# Antibody edits against the copper chaperone CopZ

A lysine on a helix, near a pair of cysteines, marks the site addressed here on CopZ, a copper chaperone from Spirochaetaceae. The binder is an antibody Fv. All structures and binding effects below are computed predictions, not measurements.

Target: MGLFGLSRGSVEYRVPAMNCGHCEAKITGAVRGVAGVKKARASAPEKRLVLEYRGDTAPDLAAVNAVLKPLGFEAQPVQEQ

Starting design: VH: EVQLVESGGGLVQPGGSLRLSCAASEFTFSDYGMSWVRQAPGKGLEWVSVIWSSGQIYYADSVKGRFTISRDNSKNTLYLQMNSLRAEDTGVYYCARNDYTTLDYWGQGTLVTVSS VL: DIQMTQSPSSLSASVGDRVTITCQASQDIIFFVNWYQQKPGKAPKLLIFDASNLQTGVPSRFSASGSGTDFTFTISSLQPEDIATYYCHQDLRPPWTFGQGTRLEIK

Predicted starting complex, target first:
């Protein structure tokens, strides 16, 4: 995956309560305050949140939820097969 | 249009208890978070508590341990159980609907007076 | 906790004037600011959410802007029915907090 040498990480979560465009903006705005998060993208139709970060360490899910749960959202790991 | 009607306010002595109710109508109550916001006479607004549709609950530090927010979705009703009341709890208590974190509709309020 | 400081605490203006109220957050709250109007003896009413979005049914003379810590609320042409106290409100991090309010009177 690193053939092109871009030093950028991303992680994806489910956010079941994300139902609208306002939710997208609130979620992405809130998670920008989490240590290590450089960009956030959200999709209400897919109920997905993608966090981009630099370096070797993904943002801590507990830290993400510390800002989201008080706002009525919850980020969950994407289920794998 | 969204309607929120608070009740249960009154005069109570310090250390006493009251239970406030907020009857909701004209929207799907179970889909929304609900908040209590209070206002002391002649003062500004103070958020008190929220209960989300998930059941998650948050309180202002000034009421934590004394107040309990709850909801009964089958009755479209929000509650605030207030125990160990203090003079500084005096004010008008508003029920408000959360459109996510924004308080988009408010009731008319119910007056709570804590006085000896 | 995040403190919201409004300025001014009160003001008087004439019908037709442009009115500006500011709100400063003690921490970066991005765009998590709402503005409420409370007429005497009435419940608060949401006017503006997410720093700049006008709530449905609110007249276009109301507007707001800002990001980070400094936020501004404007009435472009004051009307008699705008007599009220105006509150800013941060909703990024509980406890959610309001500014102390700005009482607006008509001369």
């Amino acid at each position: 995956m690193g053939l092109f040498g871009l030093s950028r990480g991303s992680v994806e979560y489910r956010v079941p309560a994300m139902n609208c465009g306002h939710c997208e903006a609130k979620i992405t705005g809130a998670v920008r305050g989490v240590a290590g998060v450089k960009k956030a993208r959200a999709s209400a139709p897919e109920k997905r949140l993608v966090l981009e970060y630099r370096g070797d360490t993904a943002p801590d899910l507990a830290a993400v939820n510390a800002v989201l749960k008080p706002l009525g959202f919850e980020a969950q790991p994407v289920q794998e097969q | 249009e969204v309607q929120l009607v608070e009740s249960g306010g009154g005069l109570v002595q310090p250390g006493g208890s009251l239970r406030l109710s907020c009857a909701a109508s004209e929207f799907t109550f179970s889909d929304y978070g609900m908040s209590w916001v209070r206002q002391a006479p002649g003062k500004g607004l103070e958020w008190v508590s929220v209960i989300w549709s998930s059941g998650q609950i948050y309180y202002a530090d000034s009421v934590k341990g004394r107040f309990t927010i709850s909801r009964d979705n089958s009755k479209n009703t929000l509650y605030l159980q207030m125990n160990s009341l203090r003079a500084e709890d005096t004010g008008v208590y508003y029920c408000a609907r959360n459109d996510y974190t924004t308080l988009d509709y408010w009731g008319q309020g119910t007056l709570v007076t804590v006085s000896s | 906790d995040i403190q919201m400081t409004q300025s001014p605490s009160s003001l008087s203006a004439s019908v037709g004037d442009r009115v500006t109220i500011t709100c400063q957050a003690s921490q970066d709250i991005i765009f998590f600011v709402n503005w409420y109007q409370q007429k005497p003896g009435k419940a608060p009413k949401l006017l503006i959410f997410d720093a700049s979005n006008l709530q449905t049914g609110v007249p276009s003379r109301f507007s707001a802007s800002g990001s980070g810590t400094d936020f501004t609320f404007t009435i472009s042409s004051l009307q008699p029915e705008d007599i009220a106290t105006y509150y800013c409100h941060q909703d990024l991090r509980p406890p959610w907090t309001f500014g102390q309010g700005t009482r607006l009177e008509i001369k």

Numbering is sequential along each chain. HC and LC denote the binder's heavy and light chains, and residues without a chain label are the target's. Initially, the lysine, K26, forms salt bridges with LC D50 and LC D91 and a hydrogen bond with HC T101. HC Y100 lies against C20, C23 and F73, while HC W52 covers P70, L71 and G72. This design is the current lead at the outset.

## 1. LC 31 and 92

There is reason to expect that LC F31->Y with LC L92->R makes binding much weaker. LC F31 packs against A25 and K26, and LC L92 against A30. The edits bring a hydroxyl and a charge to largely nonpolar contacts, but no reliable pose emerges to show which matters.

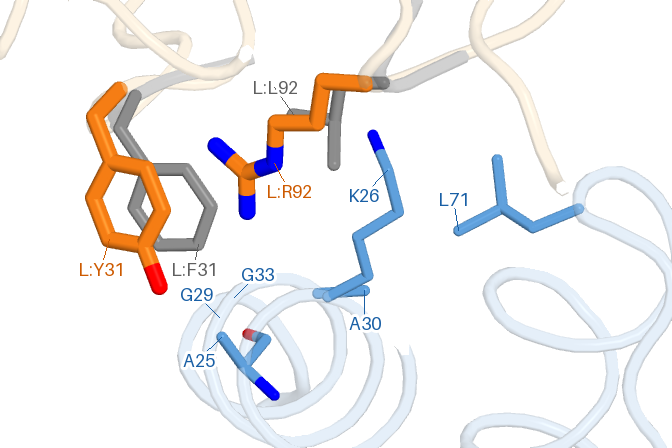
LC F31->Y and LC L92->R are overlaid on the earlier pose near A25, K26 and A30, with old side chains gray, new ones orange and target residues blue. The close-ups each come from a single predicted structure, whose polar contacts are dashed; only those that persist from model to model count as bonds in the text.

## 2. HC 101 and LC 31

Given HC T101->D and LC F31->Y, the binder will likely bind far worse. Threonine offers K26 a hydroxyl and L71 a nonpolar surface. Aspartate could crowd the acids already around K26, although the variant's placement is uncertain.

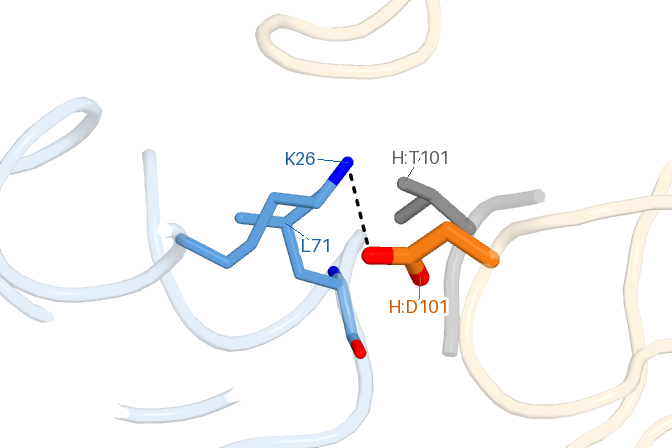
HC T101->D is shown with K26 and L71.

## 3. HC 100 and 101, LC 32

With HC Y100->E, HC T101->R and LC F32->M applied, binding is presumably greatly reduced. Rings are lost beside the cysteines and from the LC F32 contact with K26, G29 and A30. Arginine may also repel K26, but the new contacts are unresolved.

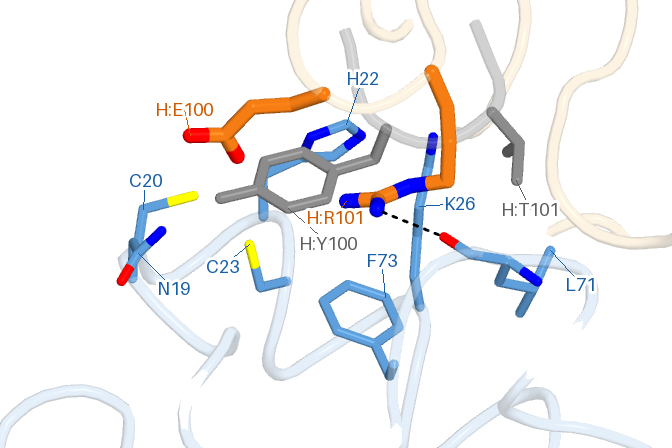
HC Y100->E and HC T101->R are shown near C20, C23, K26 and F73.

## 4. LC 30 and 91

Modeled here are LC I30->L and LC D91->Y, which appear to impair binding. Leucine reshapes a side chain resting on G29, and tyrosine replaces an acid paired with K26. Its bulk may fit poorly, though no dependable pose confirms this.

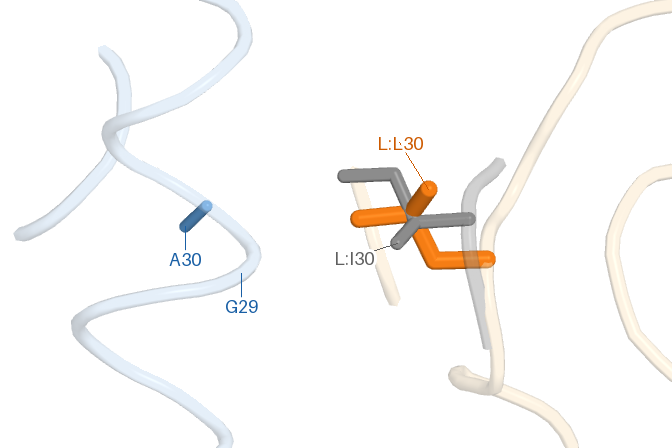
LC I30->L is shown with G29 and A30.

## 5. HC 58, LC 50 and 92

The predicted affinity conferred by HC Y58->N, LC D50->R and LC L92->I falls far below the current lead's. HC 58 loses its ring against K69 and P70, and LC 92 changes shape beside A30. The geometry is uncertain, but reversing the charge facing K26 is a plausible cause.

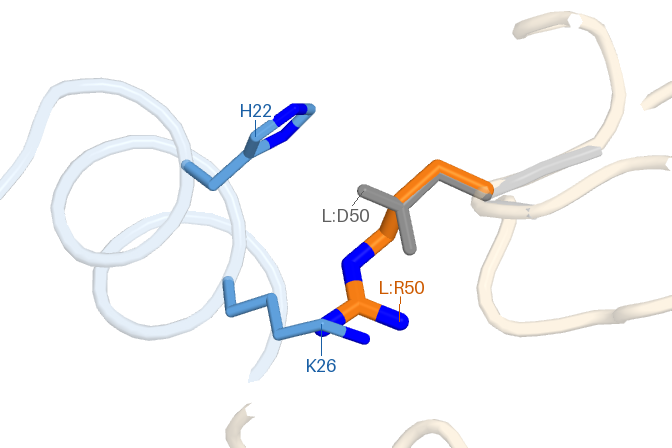
LC D50->R is overlaid on the earlier pose near H22 and K26.

## 6. LC 49, 50 and 53

LC F49->Q, LC D50->G and LC N53->F together can be expected to weaken binding sharply. They remove a framework ring from H22 and an acid from K26, while adding a ring at a position without steady contact. The model cannot place this variant with confidence.

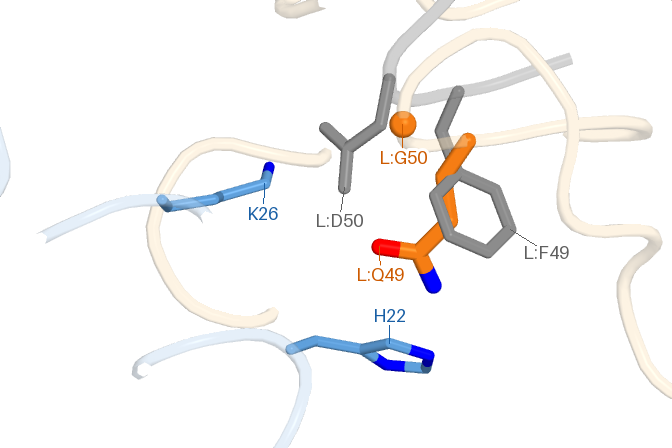
LC F49->Q and LC D50->G are shown with H22 and K26.

## 7. HC 56 and 100

If the binder receives HC Q56->R and HC Y100->H, it will likely bind much better. Arginine, in CDR-H2, keeps the glutamine's contact with K69 and reaches E74 for a salt bridge. Histidine, in CDR-H3, gives up packing on C20, retains C23 and F73, and hydrogen-bonds to N19. Either new polar contact could contribute, and both edits enter the current lead.

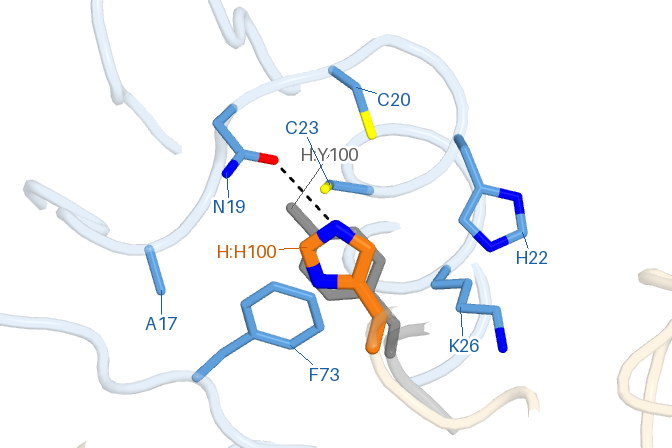
HC Y100->H is shown among N19, C20, C23 and F73.

## 8. HC 58 and 101

With HC Y58->R and HC T101->N in place, binding is presumably much diminished. Arginine puts a positive charge where a ring meets K69 and P70, and asparagine lacks threonine's methyl group for packing near L71. Without a trustworthy pose, both explanations are tentative.

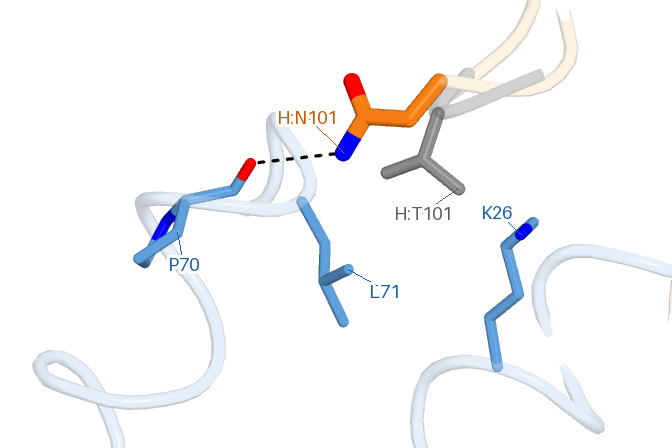
HC T101->N is shown with K26, P70 and L71.

## 9. HC 56 and 100

The model now carries HC R56->W and HC H100->G, which appear to weaken binding. Tryptophan spreads over K69, F73 and E74 but cannot form the salt bridge. Glycine only grazes C20, losing the N19 hydrogen bond and the packing on C23 and F73. The added aromatic surface apparently does not repay these losses.

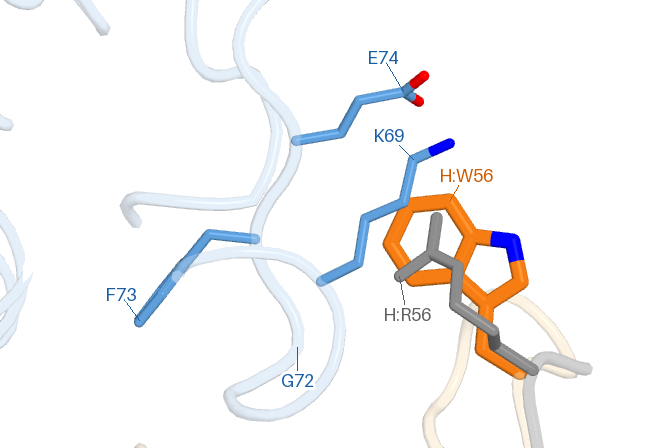
HC R56->W is shown with K69, F73 and E74.

## 10. HC 56 and LC 96

The computed affinity with HC R56->N and LC W96->Y exceeds the current lead's. Asparagine loses the E74 salt bridge and scarcely reaches K69. In CDR-L3, tyrosine hydrogen-bonds to the P70 backbone, where tryptophan only brushed P70 and L71, and LC F32 gains contact with L71.

Hydrogen bonds from HC W52 to P70 and from LC D50 to H22 disappear, as does the LC D91 salt bridge with K26. The tyrosine's bond may offset these losses, but its effect is not isolated. Both edits are carried forward.

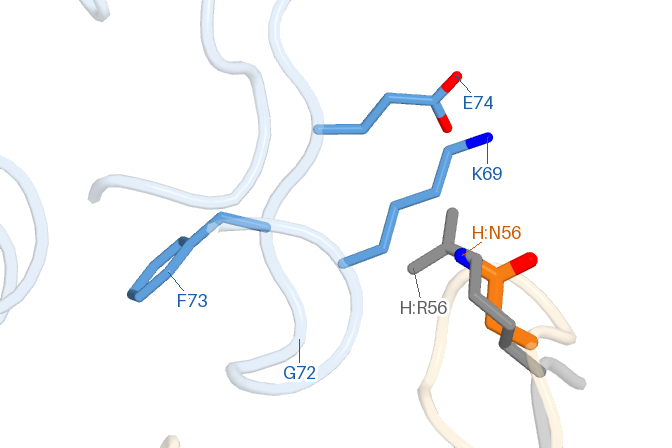
HC R56->N is shown with K69 and E74.

## 11. HC 52 and 100

There are grounds to expect that HC W52->M with HC H100->L makes binding far weaker. Methionine lacks the broad ring covering P70, L71 and G72, and leucine's side chain cannot hydrogen-bond to N19. No convincing arrangement results.

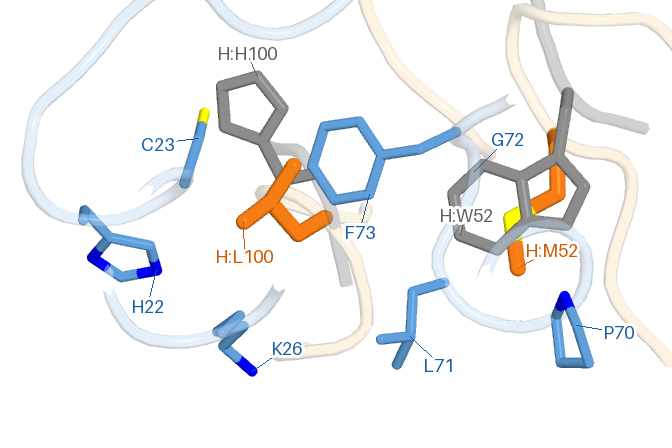
HC H100->L and HC W52->M are shown near C23, P70, L71 and F73.

## 12. HC 101 and LC 31

If this lead is given HC T101->D and LC F31->Y, it will likely bind much worse. Aspartate still touches L71 but loses the hydrogen bond to K26. Tyrosine bonds to the A25 backbone but no longer packs against K26. Although the LC D91 salt bridge returns, the lysine's surroundings may be less complementary overall.

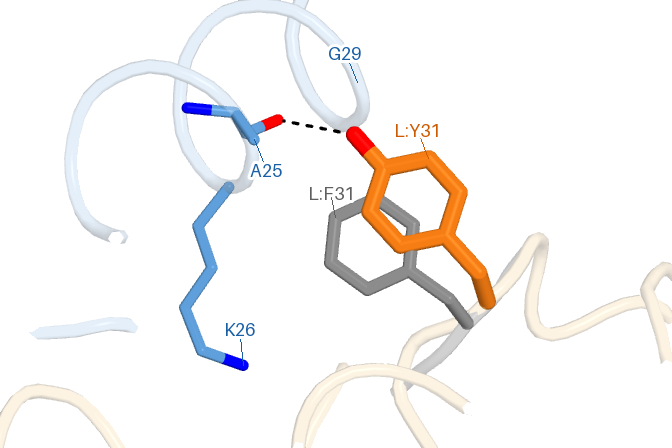
LC F31->Y is shown with A25, K26 and G29.

## 13. HC 31, 56 and 98

With HC D31->S, HC N56->R and HC N98->T applied, binding is presumably severely reduced. Neither HC 31 nor HC 98 holds steady target contact, before or after. Arginine lies against the like-charged K69 without bridging to E74. Meanwhile, HC H100 gains packing on A17, and the LC D50 bond to H22 and LC D91 bridge to K26 return. These contacts do not readily explain so large a decline.

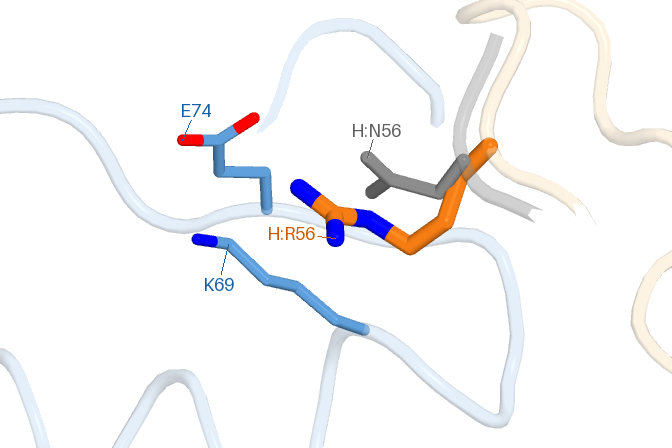
HC N56->R is shown with K69 and E74.

## 14. HC 52 and 58, LC 94

This model combines HC W52->L, HC Y58->F and LC P94->V, and they appear to impair binding heavily. All three original residues pack around P70. A smaller side chain, a lost hydroxyl and a looser loop may disturb that pocket, but the pose is too uncertain to tell.

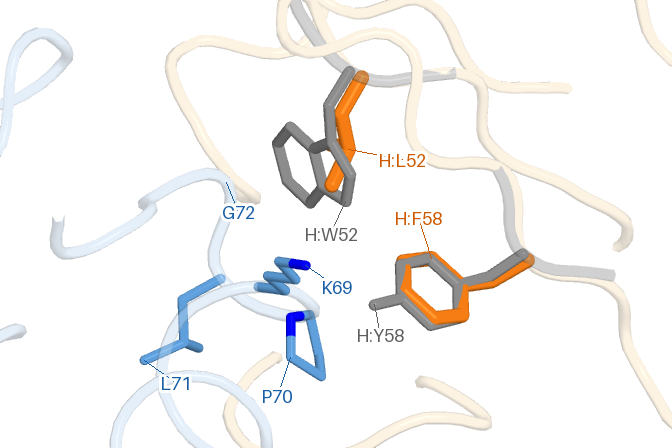
HC W52->L and HC Y58->F are shown with K69, P70, L71 and G72.

## 15. HC 52 and 100

The expected affinity conferred by HC W52->N and HC H100->R trails the current lead's by a wide margin. Asparagine offers little cover for P70 and L71, while a long cation replaces the compact ring beside N19, C23 and F73. Their new contacts remain undetermined.

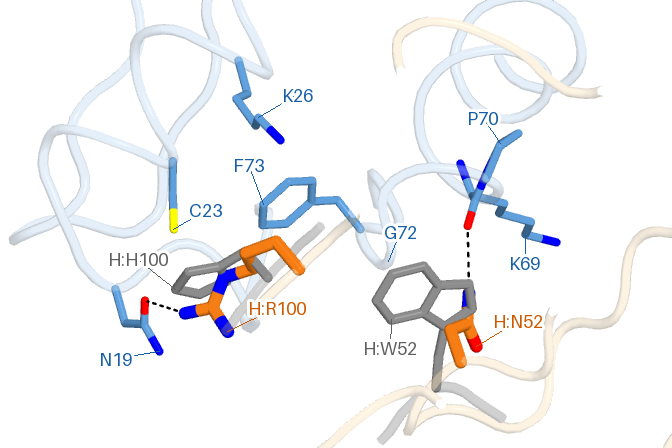
HC H100->R and HC W52->N are shown near N19, C23, P70 and F73.

## 16. HC 31 and 56, LC 91

HC D31->S, HC N56->R and LC D91->G together are expected to strengthen binding. The HC S31 backbone hydrogen-bonds to N19, and arginine, still near K69, now bridges to E74. Glycine, like the aspartate before it, only skims L71. HC H100 leaves C23 and gains a bond to the L71 backbone, while HC T101 gains packing on K26. LC F31 shifts from A25 to G29, and HC Y58 loses K69.

Step 13 shares both HC edits, so the contrast lies in adding LC D91->G, retaining HC N98, or both. Removing an unpaired acid may let the interface settle. All three edits join the current lead.

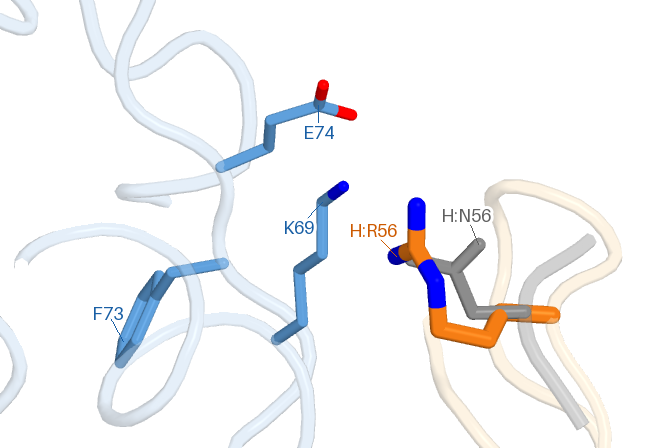
HC N56->R is shown with K69, F73 and E74.

## 17. HC 100 and LC 93

Given HC H100->N and LC R93->M, the binder will likely bind far less well. Asparagine keeps the L71 backbone bond and F73 contact but loses histidine's hold on A17 and N19. Methionine loses a marginal contact with P70, and LC D50 gains packing on K26. The loss at HC 100 seems the likelier cause.

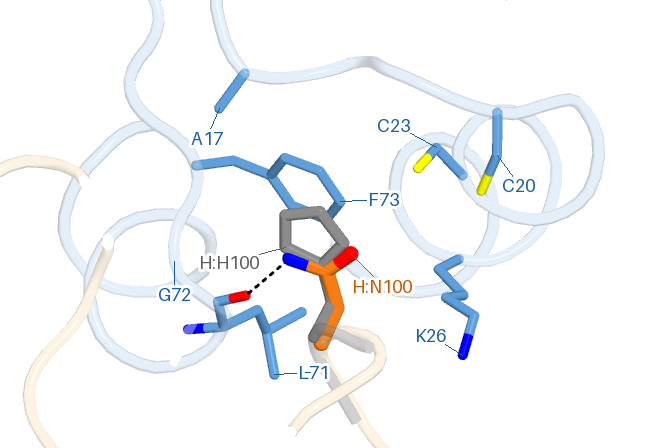
HC H100->N is shown near A17, L71 and F73.

## 18. HC 52 and 100

With HC W52->H and HC H100->Y applied, binding is presumably much reduced. HC H52 bonds to the P70 backbone but packs only on G72. Tyrosine bonds to the A17 and N19 backbones and touches C20, C23, K26 and F73, but loses the L71 bond. LC F31 returns to A25 and K26, and LC F32 gains L71, while HC T101 loses K26. The added contacts may not compensate for disturbing HC T101 and uncovering P70 and L71.

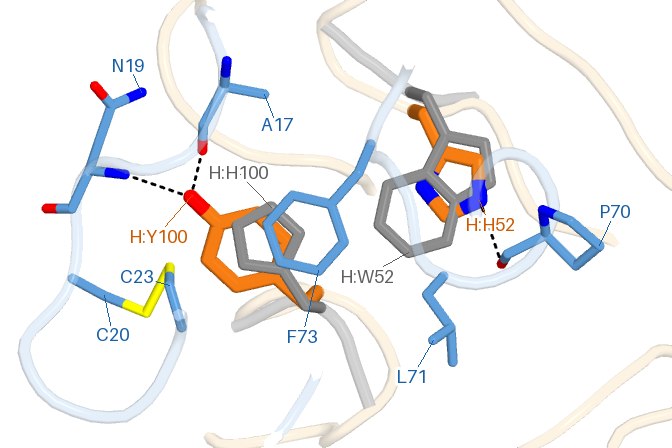
HC H100->Y and HC W52->H are shown near N19, C23, P70, L71 and F73.

## Final design and target preferences

The best design comes from step 16 and carries HC D31->S, HC Q56->R, HC Y100->H, LC D91->G and LC W96->Y. Its interface is modeled with confidence, and it is predicted to bind far better than the starting design.

Final design: VH: EVQLVESGGGLVQPGGSLRLSCAASEFTFSSYGMSWVRQAPGKGLEWVSVIWSSGRIYYADSVKGRFTISRDNSKNTLYLQMNSLRAEDTGVYYCARNDHTTLDYWGQGTLVTVSS VL: DIQMTQSPSSLSASVGDRVTITCQASQDIIFFVNWYQQKPGKAPKLLIFDASNLQTGVPSRFSASGSGTDFTFTISSLQPEDIATYYCHQGLRPPYTFGQGTRLEIK

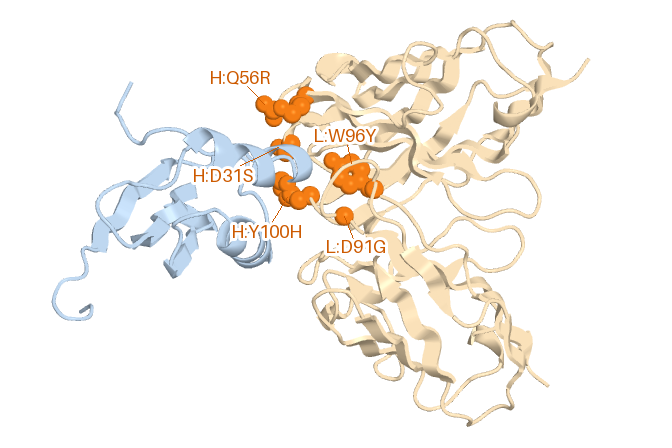
The final complex shows the target in pale blue and the binder in pale orange, with side chains that differ from the start as orange spheres.

Because every step combines edits, individual preferences are inferences. Around K26, the predictions favor an acid at LC 50, threonine at HC 101 and phenylalanine at LC 32, with further phenylalanines at LC 31 and LC 49 meeting G29 and H22. A second acid at LC 91 appears dispensable.

Around P70, they favor a broad ring at HC 52, tyrosine at HC 58, proline at LC 94 and a tyrosine at LC 96 that bonds to the target's backbone. Histidine at HC 100 combines compact packing with hydrogen bonds to A17, N19 and L71. Arginine at HC 56 appears suitable when it reaches E74, and serine at HC 31 accompanies a backbone bond to N19.

The predictions discourage positive charge facing K26, smaller side chains at HC 52, and replacement of HC H100 or HC T101, even in variants that gain contacts elsewhere.